The binder covers a mostly helical surface of a DUF86 domain-containing protein from a Planctomycetaceae bacterium. The patch includes a short loop, and its small nonpolar residues lie among charged and aromatic ones. All structures and binding outcomes here are computed predictions, not measurements.

Target sequence: MSRKRDTWLSRIKAVEREHAAVRFATNRLLEEAEHDPTVIKINVSLREIRNASGRLEGTYVVRLFAEFESGLRSCWSAVRGADPPSRAVDLVNGTAARHAIPHDYIENVHAVRNSRNDLVHERVEVGEPISIAKARGDVCRFFGFLPPDW

Starting binder, an 82-residue minibinder: MNIKIKILIIVIFKFFKKSTKNQKRRKKYYKQLIYFLKYADEDSIKRFLERLKENAKNGGKSDYGLNKKSLKKVIKILEKLL

Computed backbone of the complex, before any changes:
Amino acid sequence: MSRKRDTWLSRIKAVEREHAAVRFATNRLLEEAEHDPTVIKINVSLREIRNASGRLEGTYVVRLFAEFESGLRSCWSAVRGADPPSRAVDLVNGTAARHAIPHDYIENVHAVRNSRNDLVHERVEVGEPISIAKARGDVCRFFGFLPPDW
Amino acid sequence: MNIKIKILIIVIFKFFKKSTKNQKRRKKYYKQLIYFLKYADEDSIKRFLERLKENAKNGGKSDYGLNKKSLKKVIKILEKLL
């Protein structure tokens, strides 16, 4: 009987682990294909694989934040008995108010939300995107303030 | 919203405001006041009080940026009002 907070935390962390697994496989394929392109047994070019490799971490940050949002919405629905806010900014701020979450944890999640938004809109104009490890840490620390079960 | 809950939220935000002179952080606290007024209830404030008491037991800096003096004051006020 896993408590819902722990179940959702495991789901969020599993996104990071899936990224690590796909990254490992992609890196091995790229290393082999650099020497022998015929190892690519599907109708995909080496350039397409390089592009996918370059976007992989960002794709998983988007998925990680989506899983986090789903956890917040689950908690909101159970605790309030009403539909959660549709906008992520209101969901995060409203959850923080409900559960007395300290300001710095809120700001860290909004930084993840902003980085996710930049990735979705392909607005990577300045700086490096947030790493999946930092994103996972920031959202999991926020999530840890929720009740253990709902 | 119950007037008691509104008073408690205002008390909490007075201490957040006193916790920093950084104008950027103060503006963020004002934004959060709106969400507190909309979404917080008595259970939210009881949870806040529990976290403050736990912070006080640890002897360190609070998660909310309150110094030791402010932490003790807000705990006393919330205990009386709840």

Each design alters the template, meaning the best binder so far. Changes are always in the binder, and the residues they contact are the target's.

The first design is R25Q/K28L/S44L. In helix 2, R25 and K28 rest against H103 and form salt bridges with D104 and E107, respectively. S44, in helix 3, hydrogen-bonds to the backbone of R98. With these changes applied, predicted binding is greatly reduced. The model cannot place the binder reliably. Lost charge pairing and crowding by leucine at position 44 are both plausible causes.

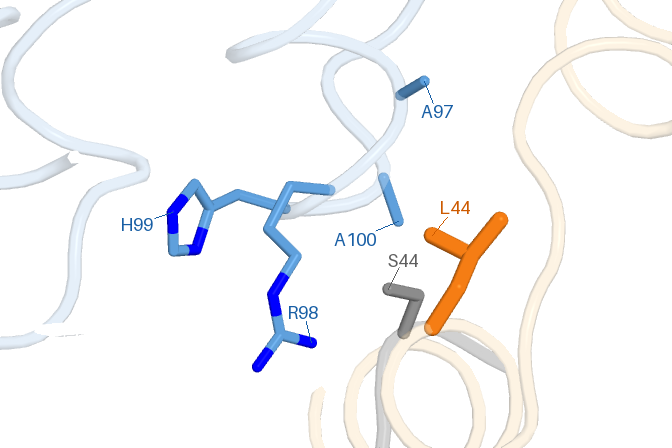
S44L beside target residues A97, R98, H99 and A100, with the old side chain in gray, the new one in orange and the target in blue. Dashes in these pictures mark polar contacts in a single prediction; the text follows the consensus of the predictions, so the two can differ.

Y35E/Y39K/D43N replaces two tyrosines of helix 2 and an aspartate of helix 3. Y35 hydrogen-bonds to D90 and lies against N93, Y39 sits on W76 and G94, and D43 has no lasting partner. As a result, much of the predicted affinity is lost. No clear binding mode emerges. The changes may remove useful aromatic surface while putting like charges together, E35 near D90 and K39 near R80.

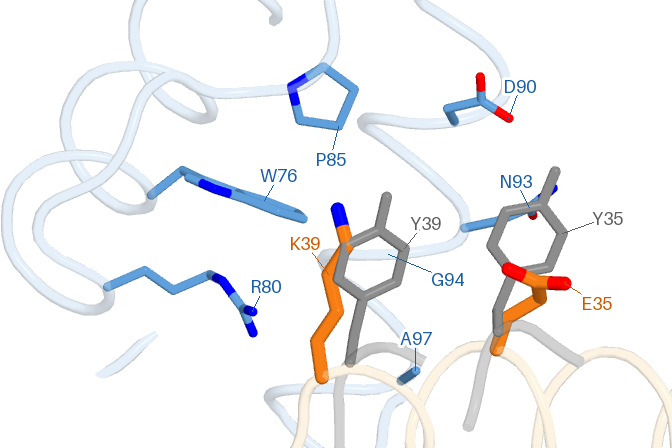
Y39K and Y35E laid onto the template's pose, near target residues W76, R80, D90 and N93.

A40G removes a methyl group that grazes A97 from the loop between helices 2 and 3. The predicted affinity is improved, and A40G enters the template. Glycine makes no regular contact itself, but the binder's R47 and R51 now reach A100 and its Q32 reaches I106. D41 loses its salt bridge to R98, and R51 its hydrogen bond to F145. Glycine may let the turn settle differently, though this mixed exchange does not clearly explain the gain.

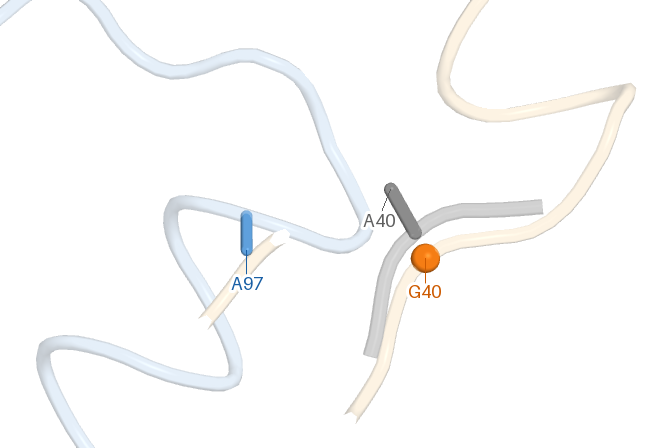
A40G beside target residue A97.

R51L replaces a helix 3 arginine that hydrogen-bonds to the backbone of H99 and A100 and lies against A100 and F145. According to the structural model, it sharply decreases binding. The binder no longer has a dependable placement. Leucine is shorter and has no side-chain donors, so it probably leaves the target's backbone carbonyls without a partner.

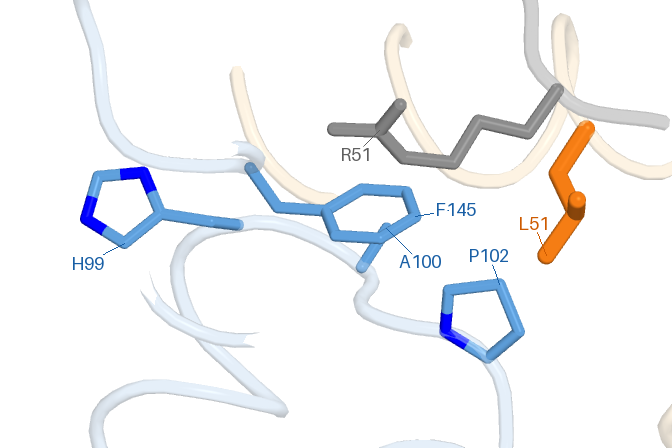
R51L with target residues H99, A100, P102 and F145.

Q32A shortens a helix 2 glutamine that hydrogen-bonds to the backbone of N93 and touches I106. This form is predicted to perform better than the template and replaces it. Alanine keeps neither contact, and the binder's R51 loses its packing against A100, so the contacts offer no explanation. Alanine's preference for helices may help, as may the removal of a flexible polar group from a tight space.

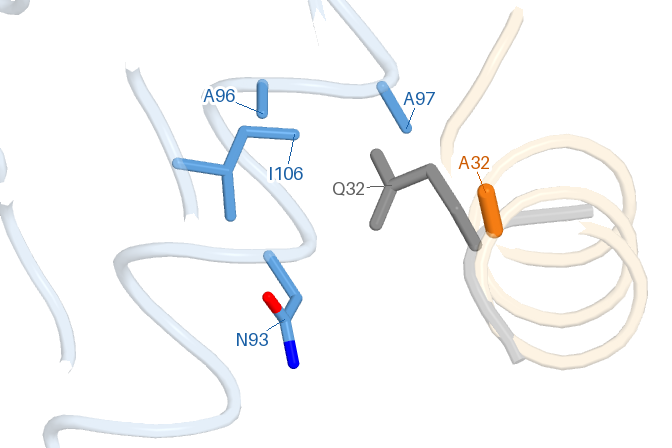
Q32A with target residues N93, A96, A97 and I106.

K28T/Y35N/Y39E alters the lysine paired with E107, the tyrosine on D90 and N93, and the tyrosine on W76, P85 and G94. Computed affinity turns out far lower. The binder shifts, with T28 against H103, N35 and E39 against A97, and E39 in a salt bridge with R80. Its F36, S44 and R47 lose their packing against A97, R98 and H99. The new charge pair apparently cannot make up for the original fit.

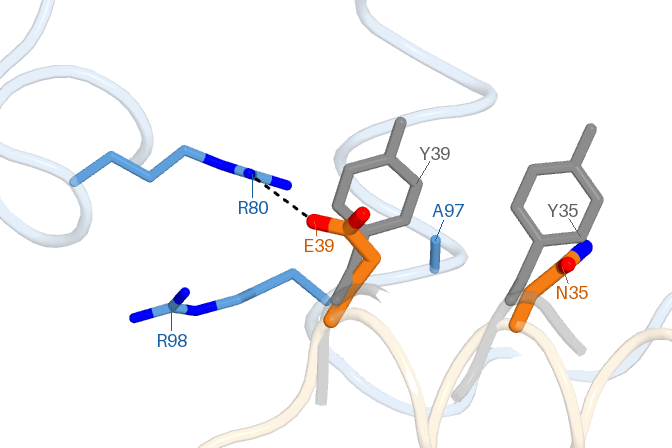
Y39E and Y35N near target residues R80, A97 and R98, with the old binder laid onto the new pose.

R51L comes up again, now on the template carrying Q32A, where the arginine bonds to the H99 and A100 backbone and leans on F145. With it applied, binding is expected to be greatly reduced. Again the model finds no trustworthy arrangement, suggesting that a nonpolar side chain alone cannot do the arginine's job.

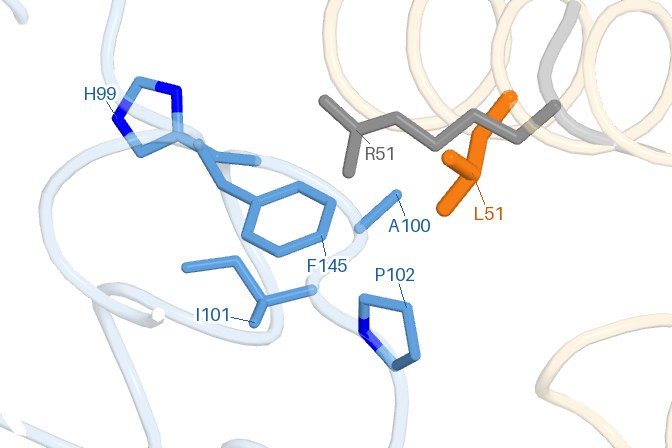
R51L beside target residues H99 to P102 and F145.

L37Y enlarges a helix 2 residue that has no regular contact with the target. As a result, a great deal of predicted affinity is lost. Tyrosine does not reach the target either, yet the binder's R51 loses its bond to H99 and its Y64 loses packing against A100 and P102. The larger ring may disturb the binder's own fold and so displace distant contact residues.

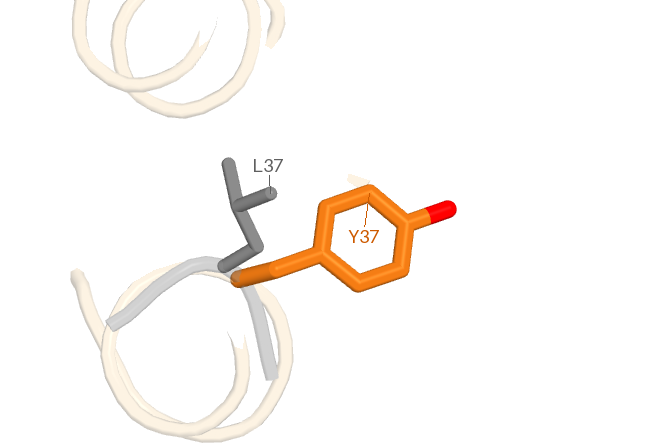
L37Y, with no target residue close enough to be drawn.

F36H swaps the helix 2 ring that lies on A97 for a smaller, more polar one. Predicted affinity is essentially unaltered, and the template stays. Histidine still covers A97, so a flat ring may be enough there. Elsewhere, gains and losses seem to balance: R25 pairs with D104, for example, while K28 loses its salt bridge to E107.

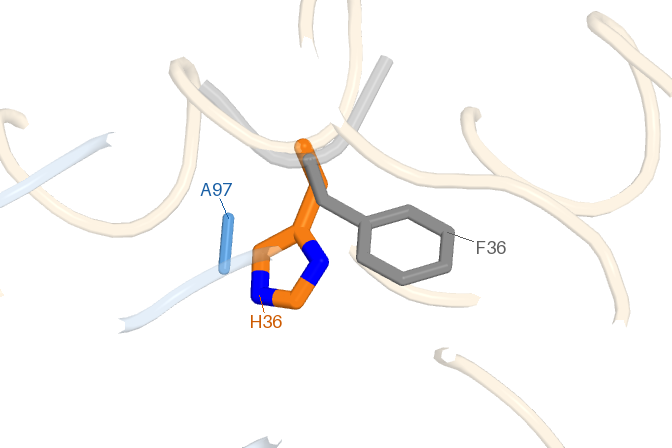
F36H beside target residue A97.

Y64M replaces a loop tyrosine that hydrogen-bonds to the backbone of A100 and rests on A100 and P102. The model indicates a steep decrease in binding. Methionine does not hold on to the target, and the binder's R51 moves toward P102, giving up F145 and its bond to H99. The tyrosine probably both grips the target loop and helps position the arginine.

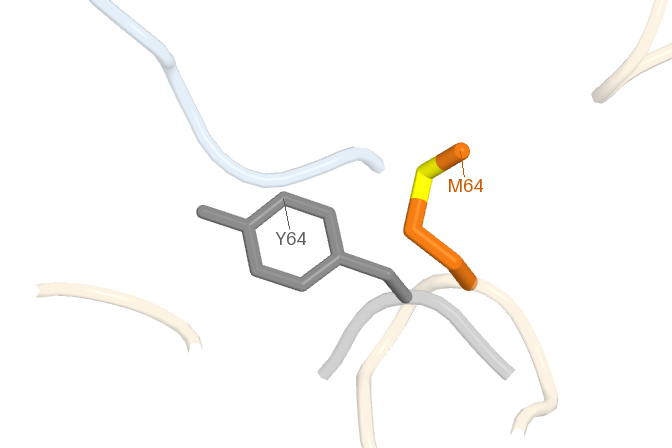
Y64M with the old binder laid onto the new pose and no target residue close enough to be drawn.

Y35S/F36D/F48M removes the rings on D90 and N93, on A97, and at the fringe of A100. This form is predicted to perform far worse than the template. Its position on the target is uncertain. An aspartate pressed against nonpolar A97 is a likely cost, although the effects of the changes cannot be separated.

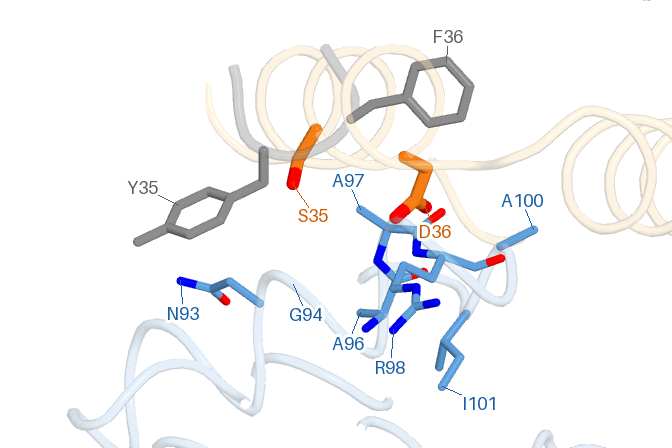
Y35S and F36D laid onto the template's pose, near target residues N93, A97 and A100.

K31N/Y35S/F36W changes a lysine that brushes N93, the tyrosine on D90 and N93, and the phenylalanine on A97. Computed affinity turns out higher, and all three changes join the template. N31 stays clear of the target, S35 keeps contact with N93, and W36 spans both A97 and A100. The binder also gains a salt bridge from D41 to R98 and backbone hydrogen bonds from Y39 to R80 and from S44 to A97. The broad indole plausibly suits the shallow alanine surface, with serine making room beside it, but no change can be credited alone.

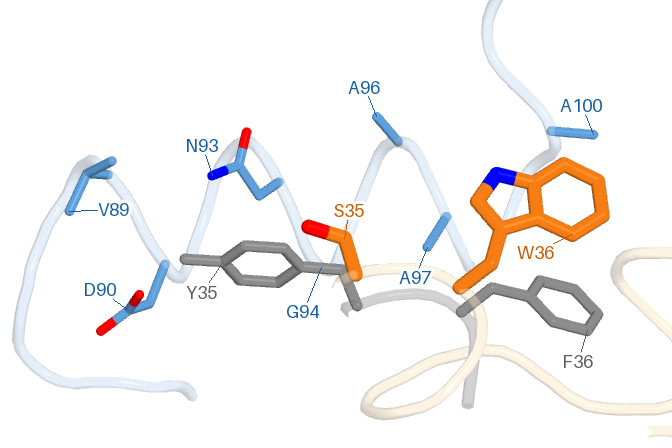
Y35S and F36W with target residues including D90, N93, A97 and A100.

S35W/R47D/Y64M alters the serine on N93, the helix 3 arginine that lies on H99 and bonds to the R98 backbone, and the tyrosine on A100 and P102. With these applied, modelled binding is severely reduced. No reliable complex is predicted. Y64M was already costly alone, so the result says little about the others, including whether an acid at position 47 could relieve the like-charge approach to R98.

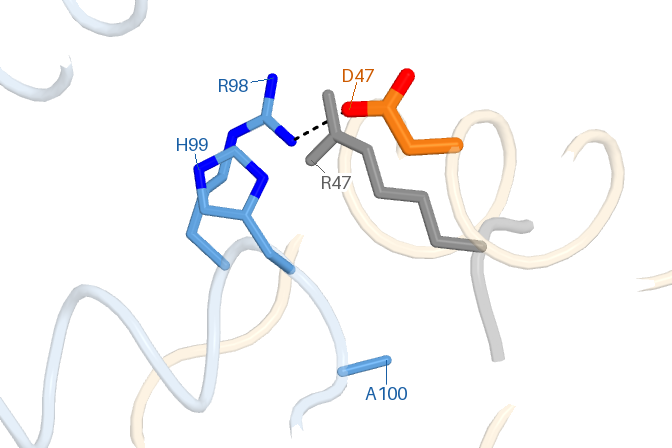
R47D with target residues R98, H99 and A100.

A32F/R51T/Y64N changes an alanine at the edge of H103, together with the arginine and tyrosine that bond to the H99–A100 backbone. Predicted affinity is largely lost as a result. The model settles on no clear placement. Threonine and asparagine can form hydrogen bonds but are probably too short to make these ones, and phenylalanine may add crowding.

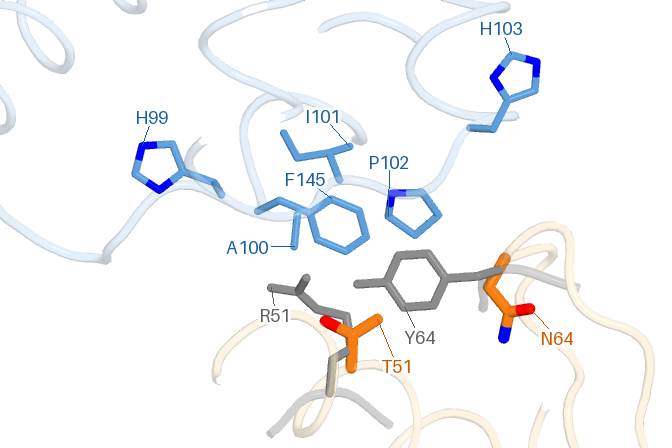
Y64N and R51T with target residues H99 to H103 and F145.

D43A removes a helix 3 carboxylate that forms a salt bridge with R98 in the current template. Predicted affinity is about the same, and the change is not kept. Alanine only skims R98. The bridge seems dispensable, perhaps because the binder's D41 pairs with the same arginine.

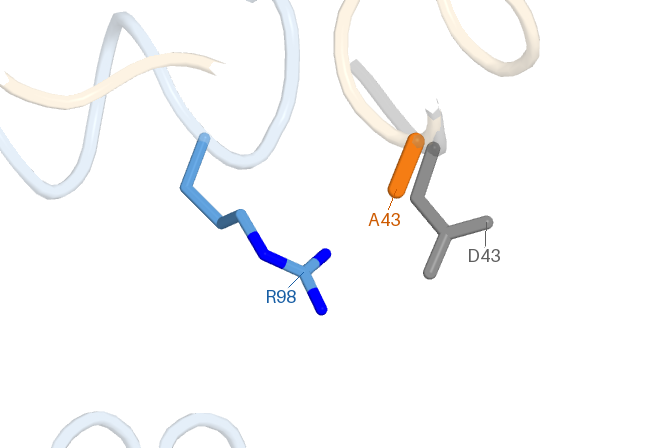
D43A beside target residue R98.

Y64I puts a branched aliphatic side chain in place of the tyrosine that bonds to A100 and covers P102. According to the model, it greatly decreases binding. The binder cannot be placed with any certainty. As with methionine, hydrophobic bulk appears to be no substitute for a ring and hydroxyl.

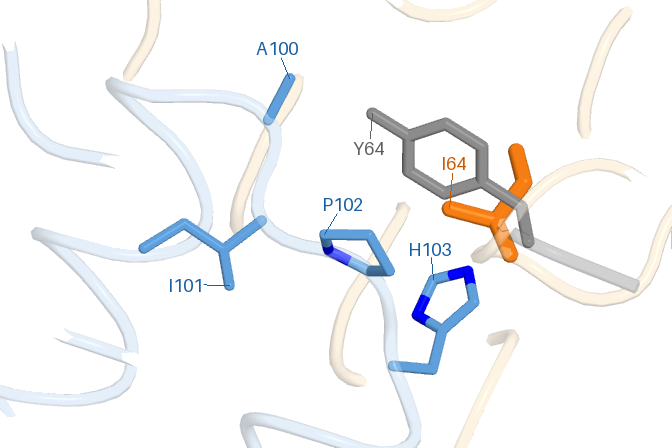
Y64I laid onto the template's pose, beside target residues A100 to H103.

Y64E puts an acid at that same site on A100 and P102. This form is expected to perform far worse than the template. Glutamate makes only glancing contact with P102, and the binder's R51 again slides toward the proline, losing F145 and its bond to H99. A carboxylate can neither donate to a backbone carbonyl nor offer proline an aromatic face, which probably accounts for the loss.

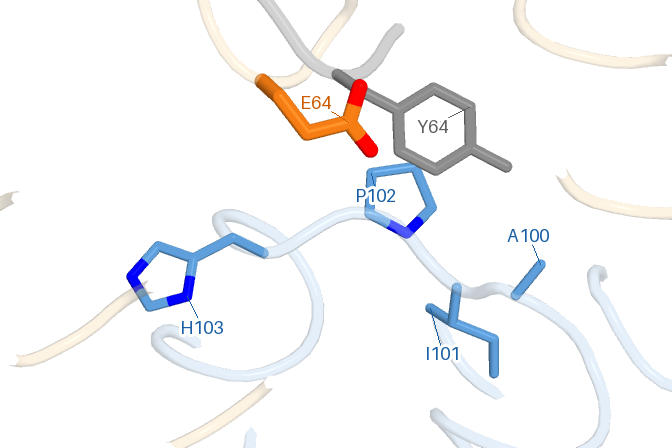
Y64E beside target residues A100 to H103.

R25Y replaces the helix 2 arginine that forms a salt bridge with D104. Computed affinity turns out lower. Tyrosine hydrogen-bonds to D104, and the binder's K28 picks up a salt bridge to it. A neutral donor seems a poorer match for this acidic edge than arginine.

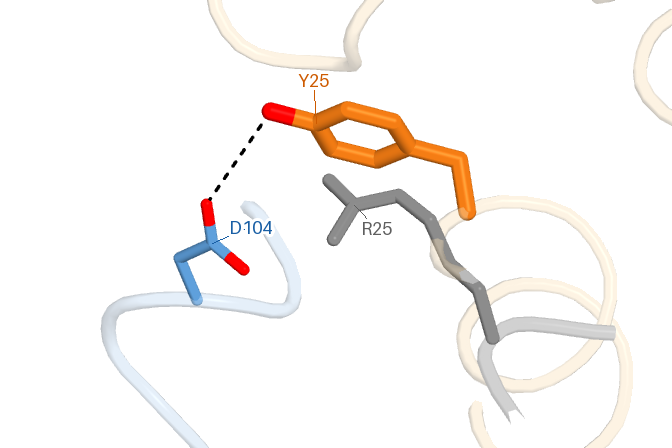
R25Y beside target residue D104, with the old binder laid onto the new pose.

K28H replaces the lysine that lies against E107 and pairs with its charge. With it applied, predicted binding is roughly maintained, and the template is unchanged. Histidine keeps the contact and hydrogen-bonds to E107, which appears sufficient here. Farther away, the binder's D41 loses its salt bridge to R98, while its R47 no longer sits close to that like charge.

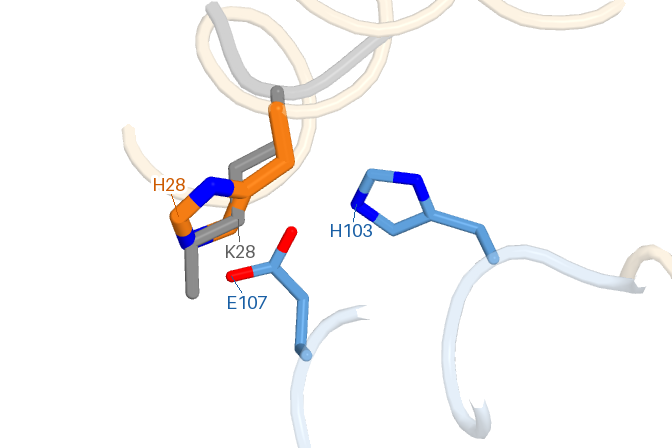
K28H with target residues H103 and E107.

The best design overall carries K31N/Q32A/Y35S/F36W/A40G. It is predicted to bind far better than the starting binder, and its interface is modelled with confidence.

Final binder: MNIKIKILIIVIFKFFKKSTKNQKRRKKYYNALISWLKYGDEDSIKRFLERLKENAKNGGKSDYGLNKKSLKKVIKILEKLL

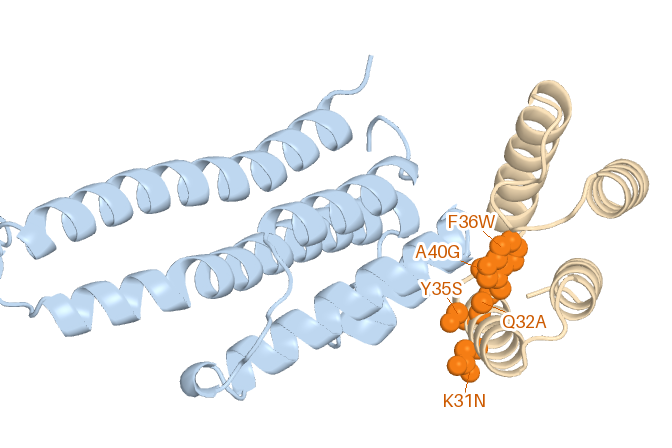
The final complex, with the target in pale blue, the binder in pale orange and the side chains that differ from the start as orange spheres.

The predictions favor, above all, a binder that grips the target's H99–P102 stretch with R51 and Y64. Position 51 appears to need a long donor that reaches the backbone and lies against F145, and position 64 an aromatic donor that bonds to A100 and covers P102. Every replacement tried at either site comes with a large predicted loss.

The alanine surface at A97 and A100 suits a ring at binder position 36, with tryptophan beside S35 and N31 in the best combination. Small residues are favored at 32 and 40. Y39 on W76 and G94, and S44 and R47 along R98 and H99, are sensible to retain, although they are changed only in combinations. Around the edge, the predictions prefer arginine to tyrosine at 25 opposite D104, accept lysine or histidine at 28 opposite E107, and do not require the acid at 43. They argue against stripping several rings from helix 2 at once in favor of charged residues, and against tyrosine at 37, even though that position does not touch the target.